Biochemist: The target is outer membrane protein P6, from a mine drainage metagenome: MVDNPGARVTLQGNTDPRGSREYNLGLGERRANSVEQAMEALGANADQFTVVSYGKERPVCNEMTEACWAKDRRVDIVYTKTE

The starting nanobody, numbered sequentially, is: QVQLVETGGGLVQAGGSLRLSCAASGSTSDIGLMGWFRQAPGKEREFVATILLKFGITYYADSVKGRFTISRDNGKNMVYLQMHSLKPEDTAIYYCAALDVNFEDVDEPTDYWGQGTQVTVSS

Structure prediction before any mutation:
Amino acid sequence: MVDNPGARVTLQGNTDPRGSREYNLGLGERRANSVEQAMEALGANADQFTVVSYGKERPVCNEMTEACWAKDRRVDIVYTKTE
Amino acid sequence: QVQLVETGGGLVQAGGSLRLSCAASGSTSDIGLMGWFRQAPGKEREFVATILLKFGITYYADSVKGRFTISRDNGKNMVYLQMHSLKPEDTAIYYCAALDVNFEDVDEPTDYWGQGTQVTVSS
Repeated sequence: MVDNPGARVTLQGNTDPRGSREYNLGLGERRANSVEQAMEALGANADQFTVVSYGKERPVCNEMTEACWAKDRRVDIVYTKTE
Repeated sequence: QVQLVETGGGLVQAGGSLRLSCAASGSTSDIGLMGWFRQAPGKEREFVATILLKFGITYYADSVKGRFTISRDNGKNMVYLQMHSLKPEDTAIYYCAALDVNFEDVDEPTDYWGQGTQVTVSS
């Protein structure tokens, strides 16, 4: 299989705002890692993945409601070029 | 909840072509990846092809590379598998799969599977 060695996929872990900054950095990392594992099981090449965690620091929804918090419990998938 | 429906399966002679389609419906805004797997009688389900929906990055099993092409339709939540140069060993039930990367009520990403469509390649 010929890979695209010039491509990187960054998995960005995020959390809702409840809990400490340190706790949520860890939770975001675990979420991104679990997505990486699931994507590999579904055929994606994990060698091209990079995991980062933003914890609760990159919200997409700022209301203090469960509906809003659910939107921040996510992993963002971002394409990056090879350095 | 996400529902996946495969279409396009059928009977084809070796060397022929088929195009499979997978339609995703329901809560699809956070589906990050869709793909195809297949299972022949008496064998384990195996990976065929997958695509990262946002960026169109594709991955293929070595056994289908150069013969199969996975693609997507922007805005319709559709993924296709174009199959060329079909061989009897491609005979299998083909399943569509999708990965939801929103962790709404769970601590793990959720995968969804269709019910499958039969592809039979005769010699």

Structural biologist: All structures and binding effects here are predicted, not measured.

Biochemist: Say whether L52W+E104A in the nanobody raises binding.

Structural biologist: It doesn't; predicted binding is flat, so the parent sequence stays. In CDR2, W52 keeps leucine's contacts with target V9 and M39 and adds F49 and I77. In CDR3, A104 retains the backbone hydrogen bond to target R73. The extra contact brings no evident benefit.

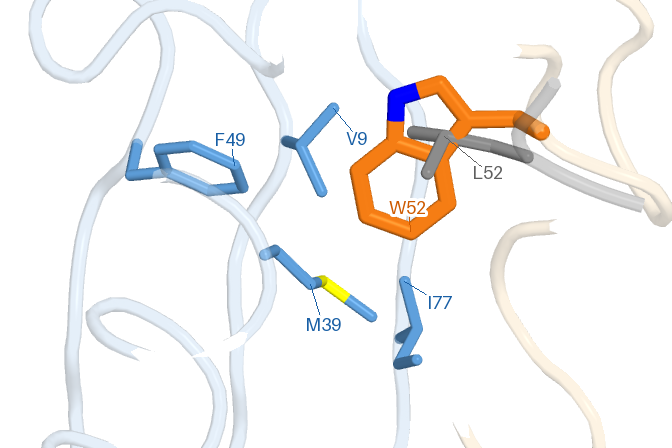
L52W beside target V9, M39, F49 and I77, with the old side chain gray, the new orange and target residues blue. Throughout, dashed lines are the polar contacts of just the one model drawn; the text follows the consensus of the predictions, so the two can differ.

Biochemist: Quick check on L52Y+K54R+V101D: gain, loss, or wash?

Structural biologist: A large predicted loss. No reliable pose emerges, so the cause is uncertain. V101 normally lies against target V35 and V75, where burying a charged aspartate would plausibly be costly.

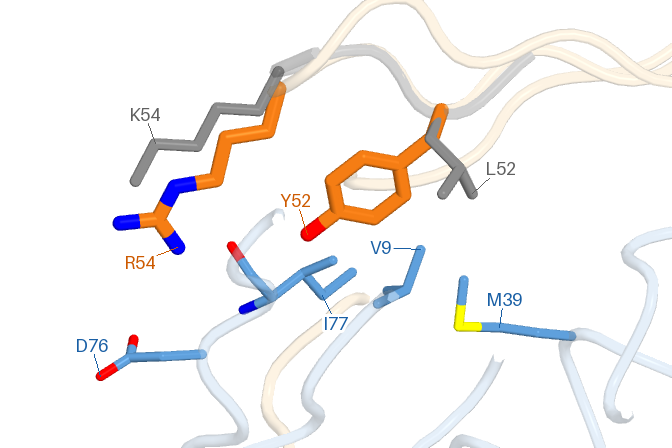
L52Y+K54R overlaid on the parent's pose, near target V9, M39, D76 and I77.

Biochemist: Tell me what F55Y+Y59W+E104G does to affinity.

Structural biologist: It raises predicted affinity greatly, and this becomes the parent sequence. Y55 trades contact with target I77 for a hydrogen bond to the Y79 backbone. W59 covers the same target loop, G43 to N45, with a broader ring, and G104 still bonds to target R73. No single change can take the credit.

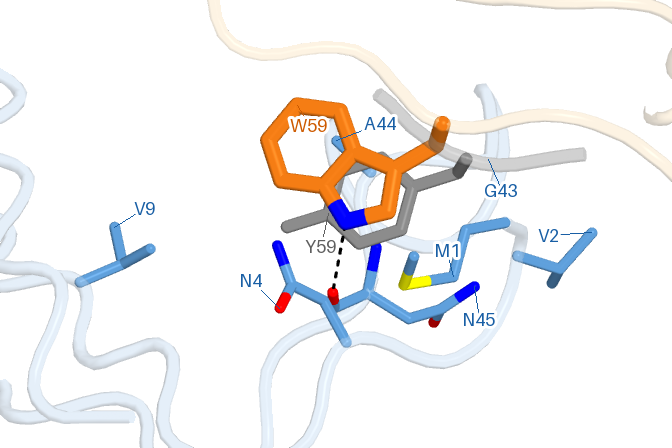
Y59W near target G43, A44 and N45.

Biochemist: Suppose Y55W+V106S were present. Would this be a poorer binder?

Structural biologist: No, a better one in the predictions, and both changes carry forward. W55 still rests on target V78 and Y79 but bonds to the I77 backbone instead; its indole may suit that strand. S106 gives up only a glancing contact with target R31.

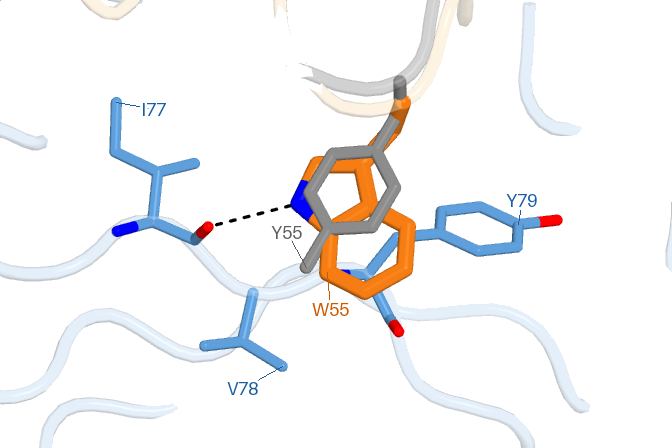
Y55W beside target I77, V78 and Y79.

Biochemist: Does F103Y push affinity up or down?

Structural biologist: Down, as modelled. Tyrosine keeps phenylalanine's contacts with target R31, V35 and V75 and adds a hydrogen bond to the R31 backbone. The contacts don't explain the loss, though stripping water from the hydroxyl may cost more than that bond repays.

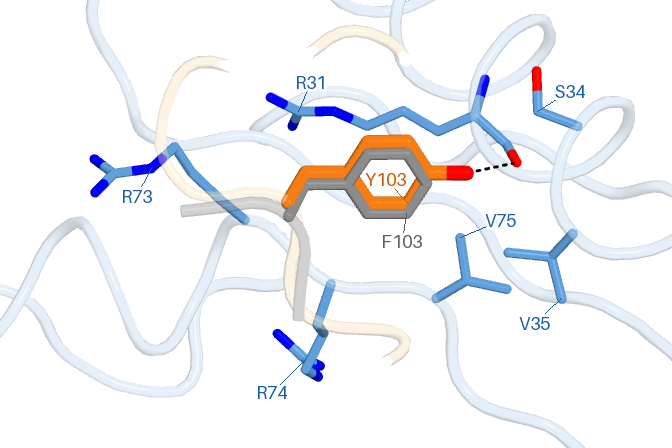
F103Y among target R31, V35, R73 and V75.

Biochemist: Say whether W55F+W59Y raises binding.

Structural biologist: It doesn't; it lowers predicted binding. F55 cannot donate the hydrogen bond to target I77, and Y59 exchanges a bond to the target's N45 backbone for one to Q48. Tryptophan may suit these sites by combining a broad face with a well-placed donor.

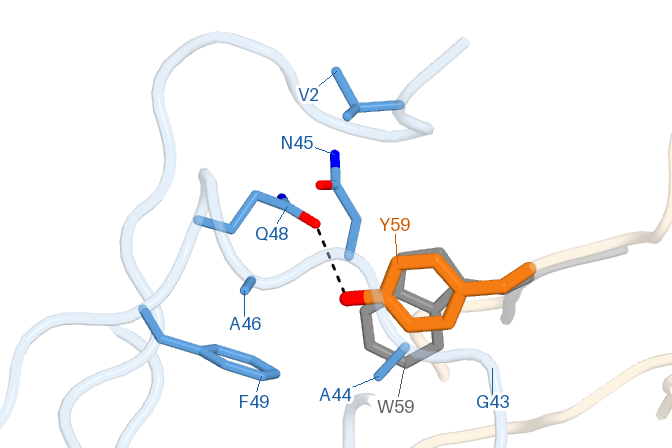
W59Y near target G43, A44, N45 and Q48.

Biochemist: L99I+G104V: gain, loss, or wash?

Structural biologist: A large computed loss. I99 meets target A38, M39 and L42 just as leucine does. V104 leans on target A70 and loses the bond to R73, while binder N102 and W113 lose their holds on target A70 and L42, respectively. Branching near the backbone may distort CDR3.

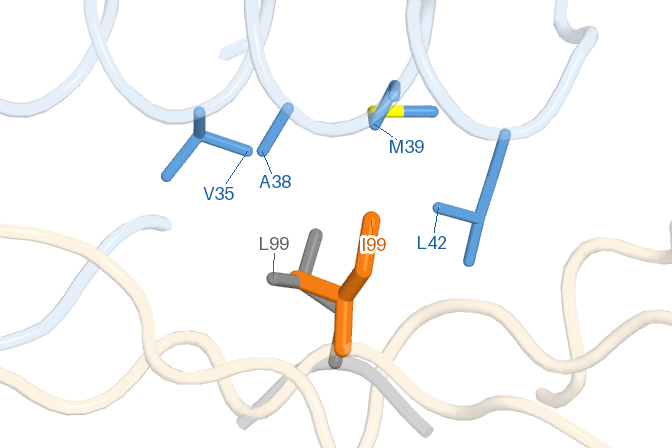
L99I beside target V35, A38, M39 and L42.

Biochemist: Tell me what L52V+P109W does to affinity.

Structural biologist: It lowers predicted affinity sharply. V52 still reaches target I77, but W109 shifts from proline's place on target S34 and V35 to S34 and A38. Binder T50 loses its grip on target L42 to A44, suggesting that bulk against the helix displaces the nanobody.

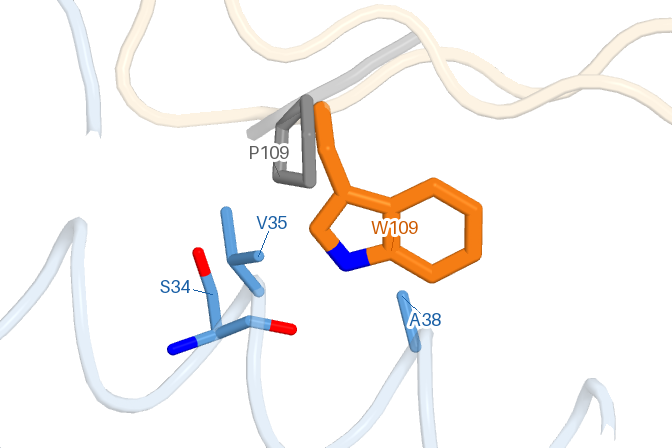
P109W beside target S34, V35 and A38.

Biochemist: Suppose we had W55F+T58L. A poorer binder?

Structural biologist: Yes, it is predicted to be poorer. L58 gains contact with target D3, but position 55 again loses its hydrogen bond to target I77. Both designs containing W55F decline, which points toward tryptophan, although neither isolates it.

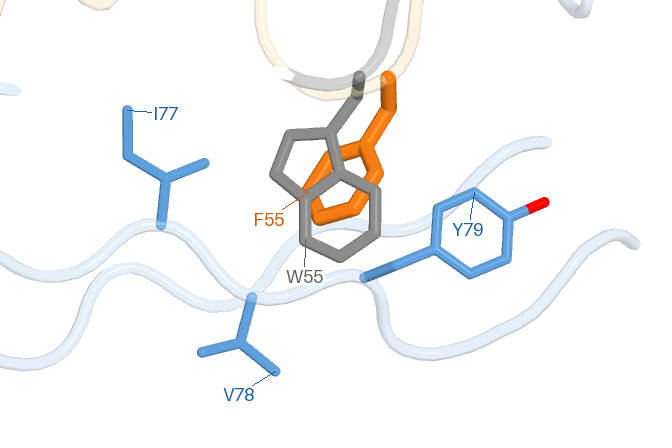
W55F beside target I77, V78 and Y79.

Biochemist: In your opinion, does W59L push affinity up or down?

Structural biologist: Far down, by prediction. Tryptophan spans target G43, A44 and N45 and bonds to the N45 backbone, whereas leucine reaches only A44. Binder T50 also loses its bond to target L42. This lone change suggests that hydrophobicity is not enough to hold that loop.

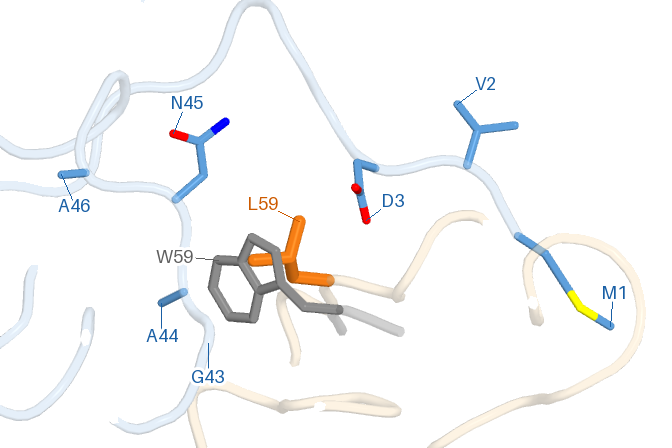
W59L near target G43, A44 and N45.

Biochemist: Say whether T50S+F103Q raises binding.

Structural biologist: It doesn't; modelled binding falls. S50 keeps the bond to target L42 but, lacking threonine's methyl, loses G43 and A44. Polar Q103 leaves target V35 and V75, and binder V101 loses its backbone pairing with V75.

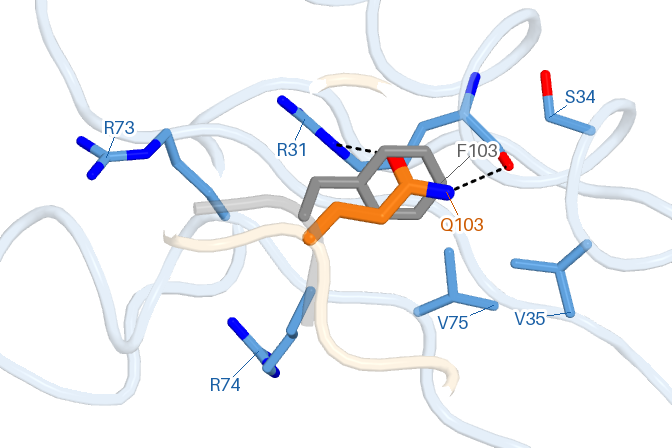
F103Q among target R31, V35, R73 and V75.

Biochemist: Quick check on G104L+D105Y: gain, loss, or wash?

Structural biologist: A large predicted loss. Target R73 loses both its hydrogen bond with the binder's G104 backbone and its salt bridge with D105. L104 settles against target A70, as valine does there, and Y105 finds no lasting partner.

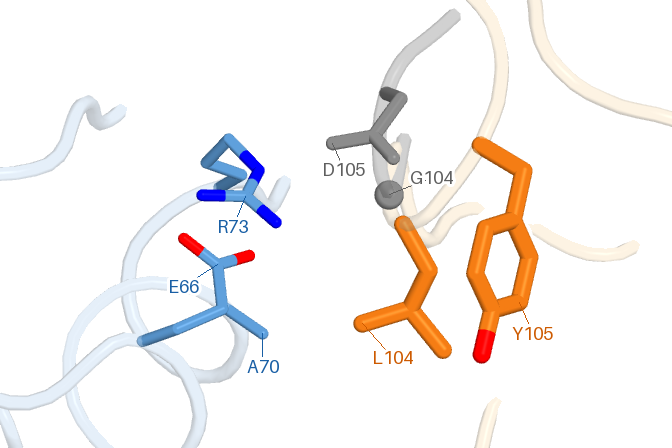
G104L+D105Y near target E66, A70 and R73.

Biochemist: Tell me what N102S does to affinity.

Structural biologist: It raises predicted affinity, giving a new parent sequence. Serine gives up asparagine's bond to the target's A70 backbone and only grazes R73 and R74. However, binder F103 gains a backbone hydrogen bond to R73 and contact with R74, and binder D105 no longer sits near the like-charged target E66. The smaller residue may let its neighbors settle better.

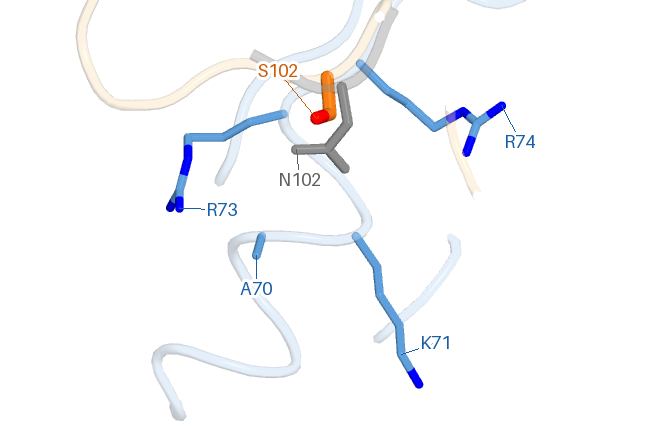
N102S near target A70, K71, R73 and R74.

Biochemist: Suppose V101I+F103L+P109S were present. Would binding be poorer?

Structural biologist: Yes, far poorer in the predictions. I101 moves from target V35 and V75 to I77, losing its backbone pairing. L103 keeps only target R31, and S109 merely brushes the helix. CDR3's hold loosens at every changed position, so the blame cannot be divided.

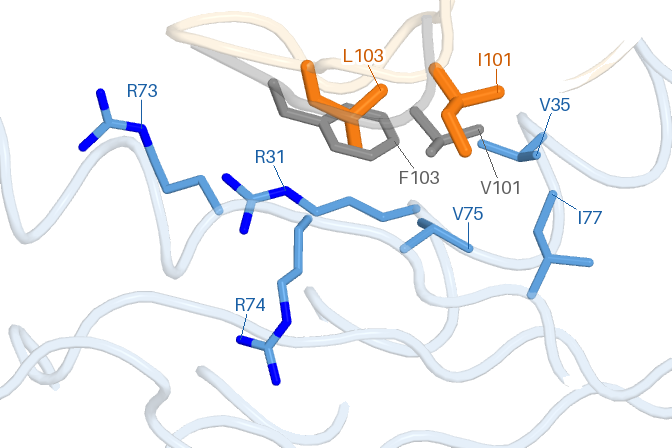
V101I+F103L among target R31, V35, V75 and I77.

Biochemist: Does V101W+F103Q push affinity up or down?

Structural biologist: Far down, as computed. W101 reaches target V35, M39 and I77, while Q103 retains only R74. The backbone pairings with target V75 and R73 vanish, and a larger hydrophobic side chain apparently cannot compensate.

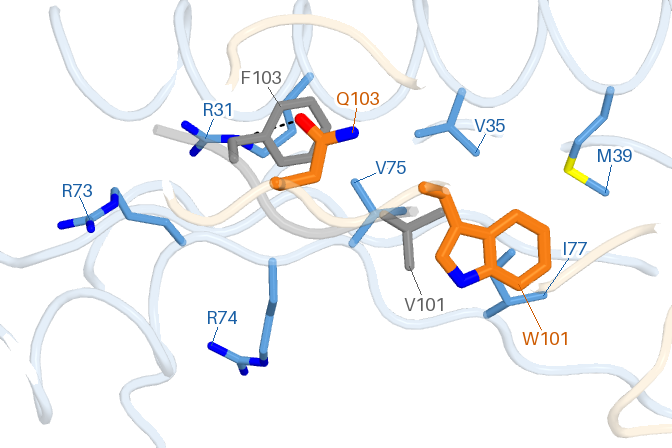
V101W+F103Q among target V35, M39, R74, V75 and I77.

Biochemist: Say whether L33P+D107E raises binding.

Structural biologist: It doesn't; expected binding drops. E107 keeps aspartate's salt bridge to target R30 but touches L27 instead of R31. In CDR1, P33 loses target A44, and binder T50 and W59 also lose contacts with that loop. Either change could be responsible.

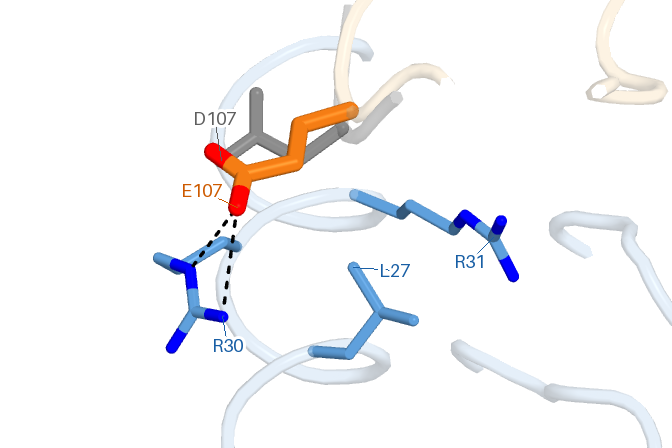
D107E beside target L27, R30 and R31.

Biochemist: F103Y+E108L+P109S: gain, loss, or wash?

Structural biologist: A predicted loss. Y103 and S109 gain hydrogen bonds to target R31 and S34, respectively, but both lose V35. Position 108 only skims target S34 either way. Polar bonds seem a poor exchange for that nonpolar contact, and F103Y is unfavorable even alone.

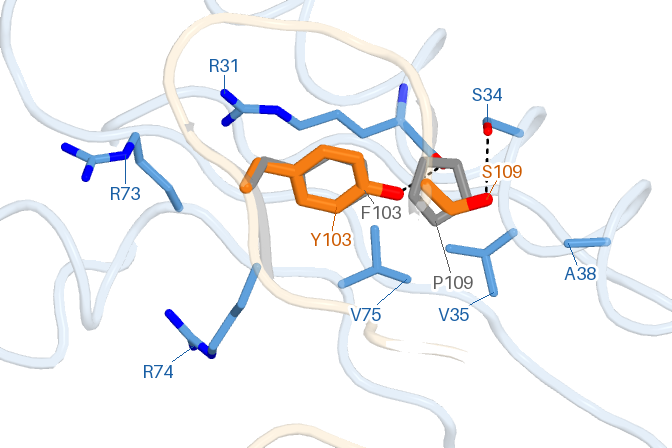
F103Y+P109S near target R31, S34, V35 and V75.

Biochemist: Which design comes out best overall?

Structural biologist: The one carrying F55W+Y59W+N102S+E104G+V106S, confidently posed and predicted to bind far better than the start: QVQLVETGGGLVQAGGSLRLSCAASGSTSDIGLMGWFRQAPGKEREFVATILLKWGITWYADSVKGRFTISRDNGKNMVYLQMHSLKPEDTAIYYCAALDVSFGDSDEPTDYWGQGTQVTVSS

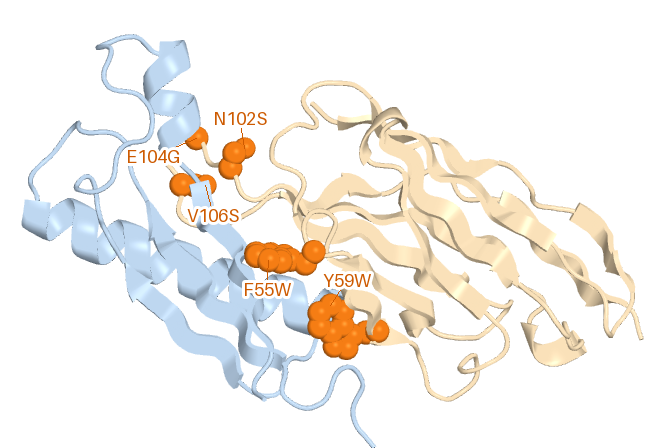
The final complex, with the target pale blue, the binder pale orange and changed side chains as orange spheres.

Biochemist: So what does this target want from a binder?

Structural biologist: The predictions favor tryptophans at binder 55 and 59, pairing broad contact with hydrogen bonds to the target backbone at I77 and N45. Binder L33, F37, F47, T50, L99 and W113 give target L42 a largely hydrophobic surround.

In CDR3, they favor compact V101 and nonpolar, aromatic F103, which cover target V35 and V75 while their backbones pair with V75 and R73. Small residues at binder 102, 104 and 106, proline at 109, and aspartates at 105 and 107 facing target arginines complete the loop.

They disfavor leucine at binder 59 and polar groups at 103. Judging only from combined changes, they also disfavor charge or extra bulk at 101, branched hydrophobic residues at 104 and tryptophan at 109. A new contact seems worth little if it disturbs the existing backbone bonds.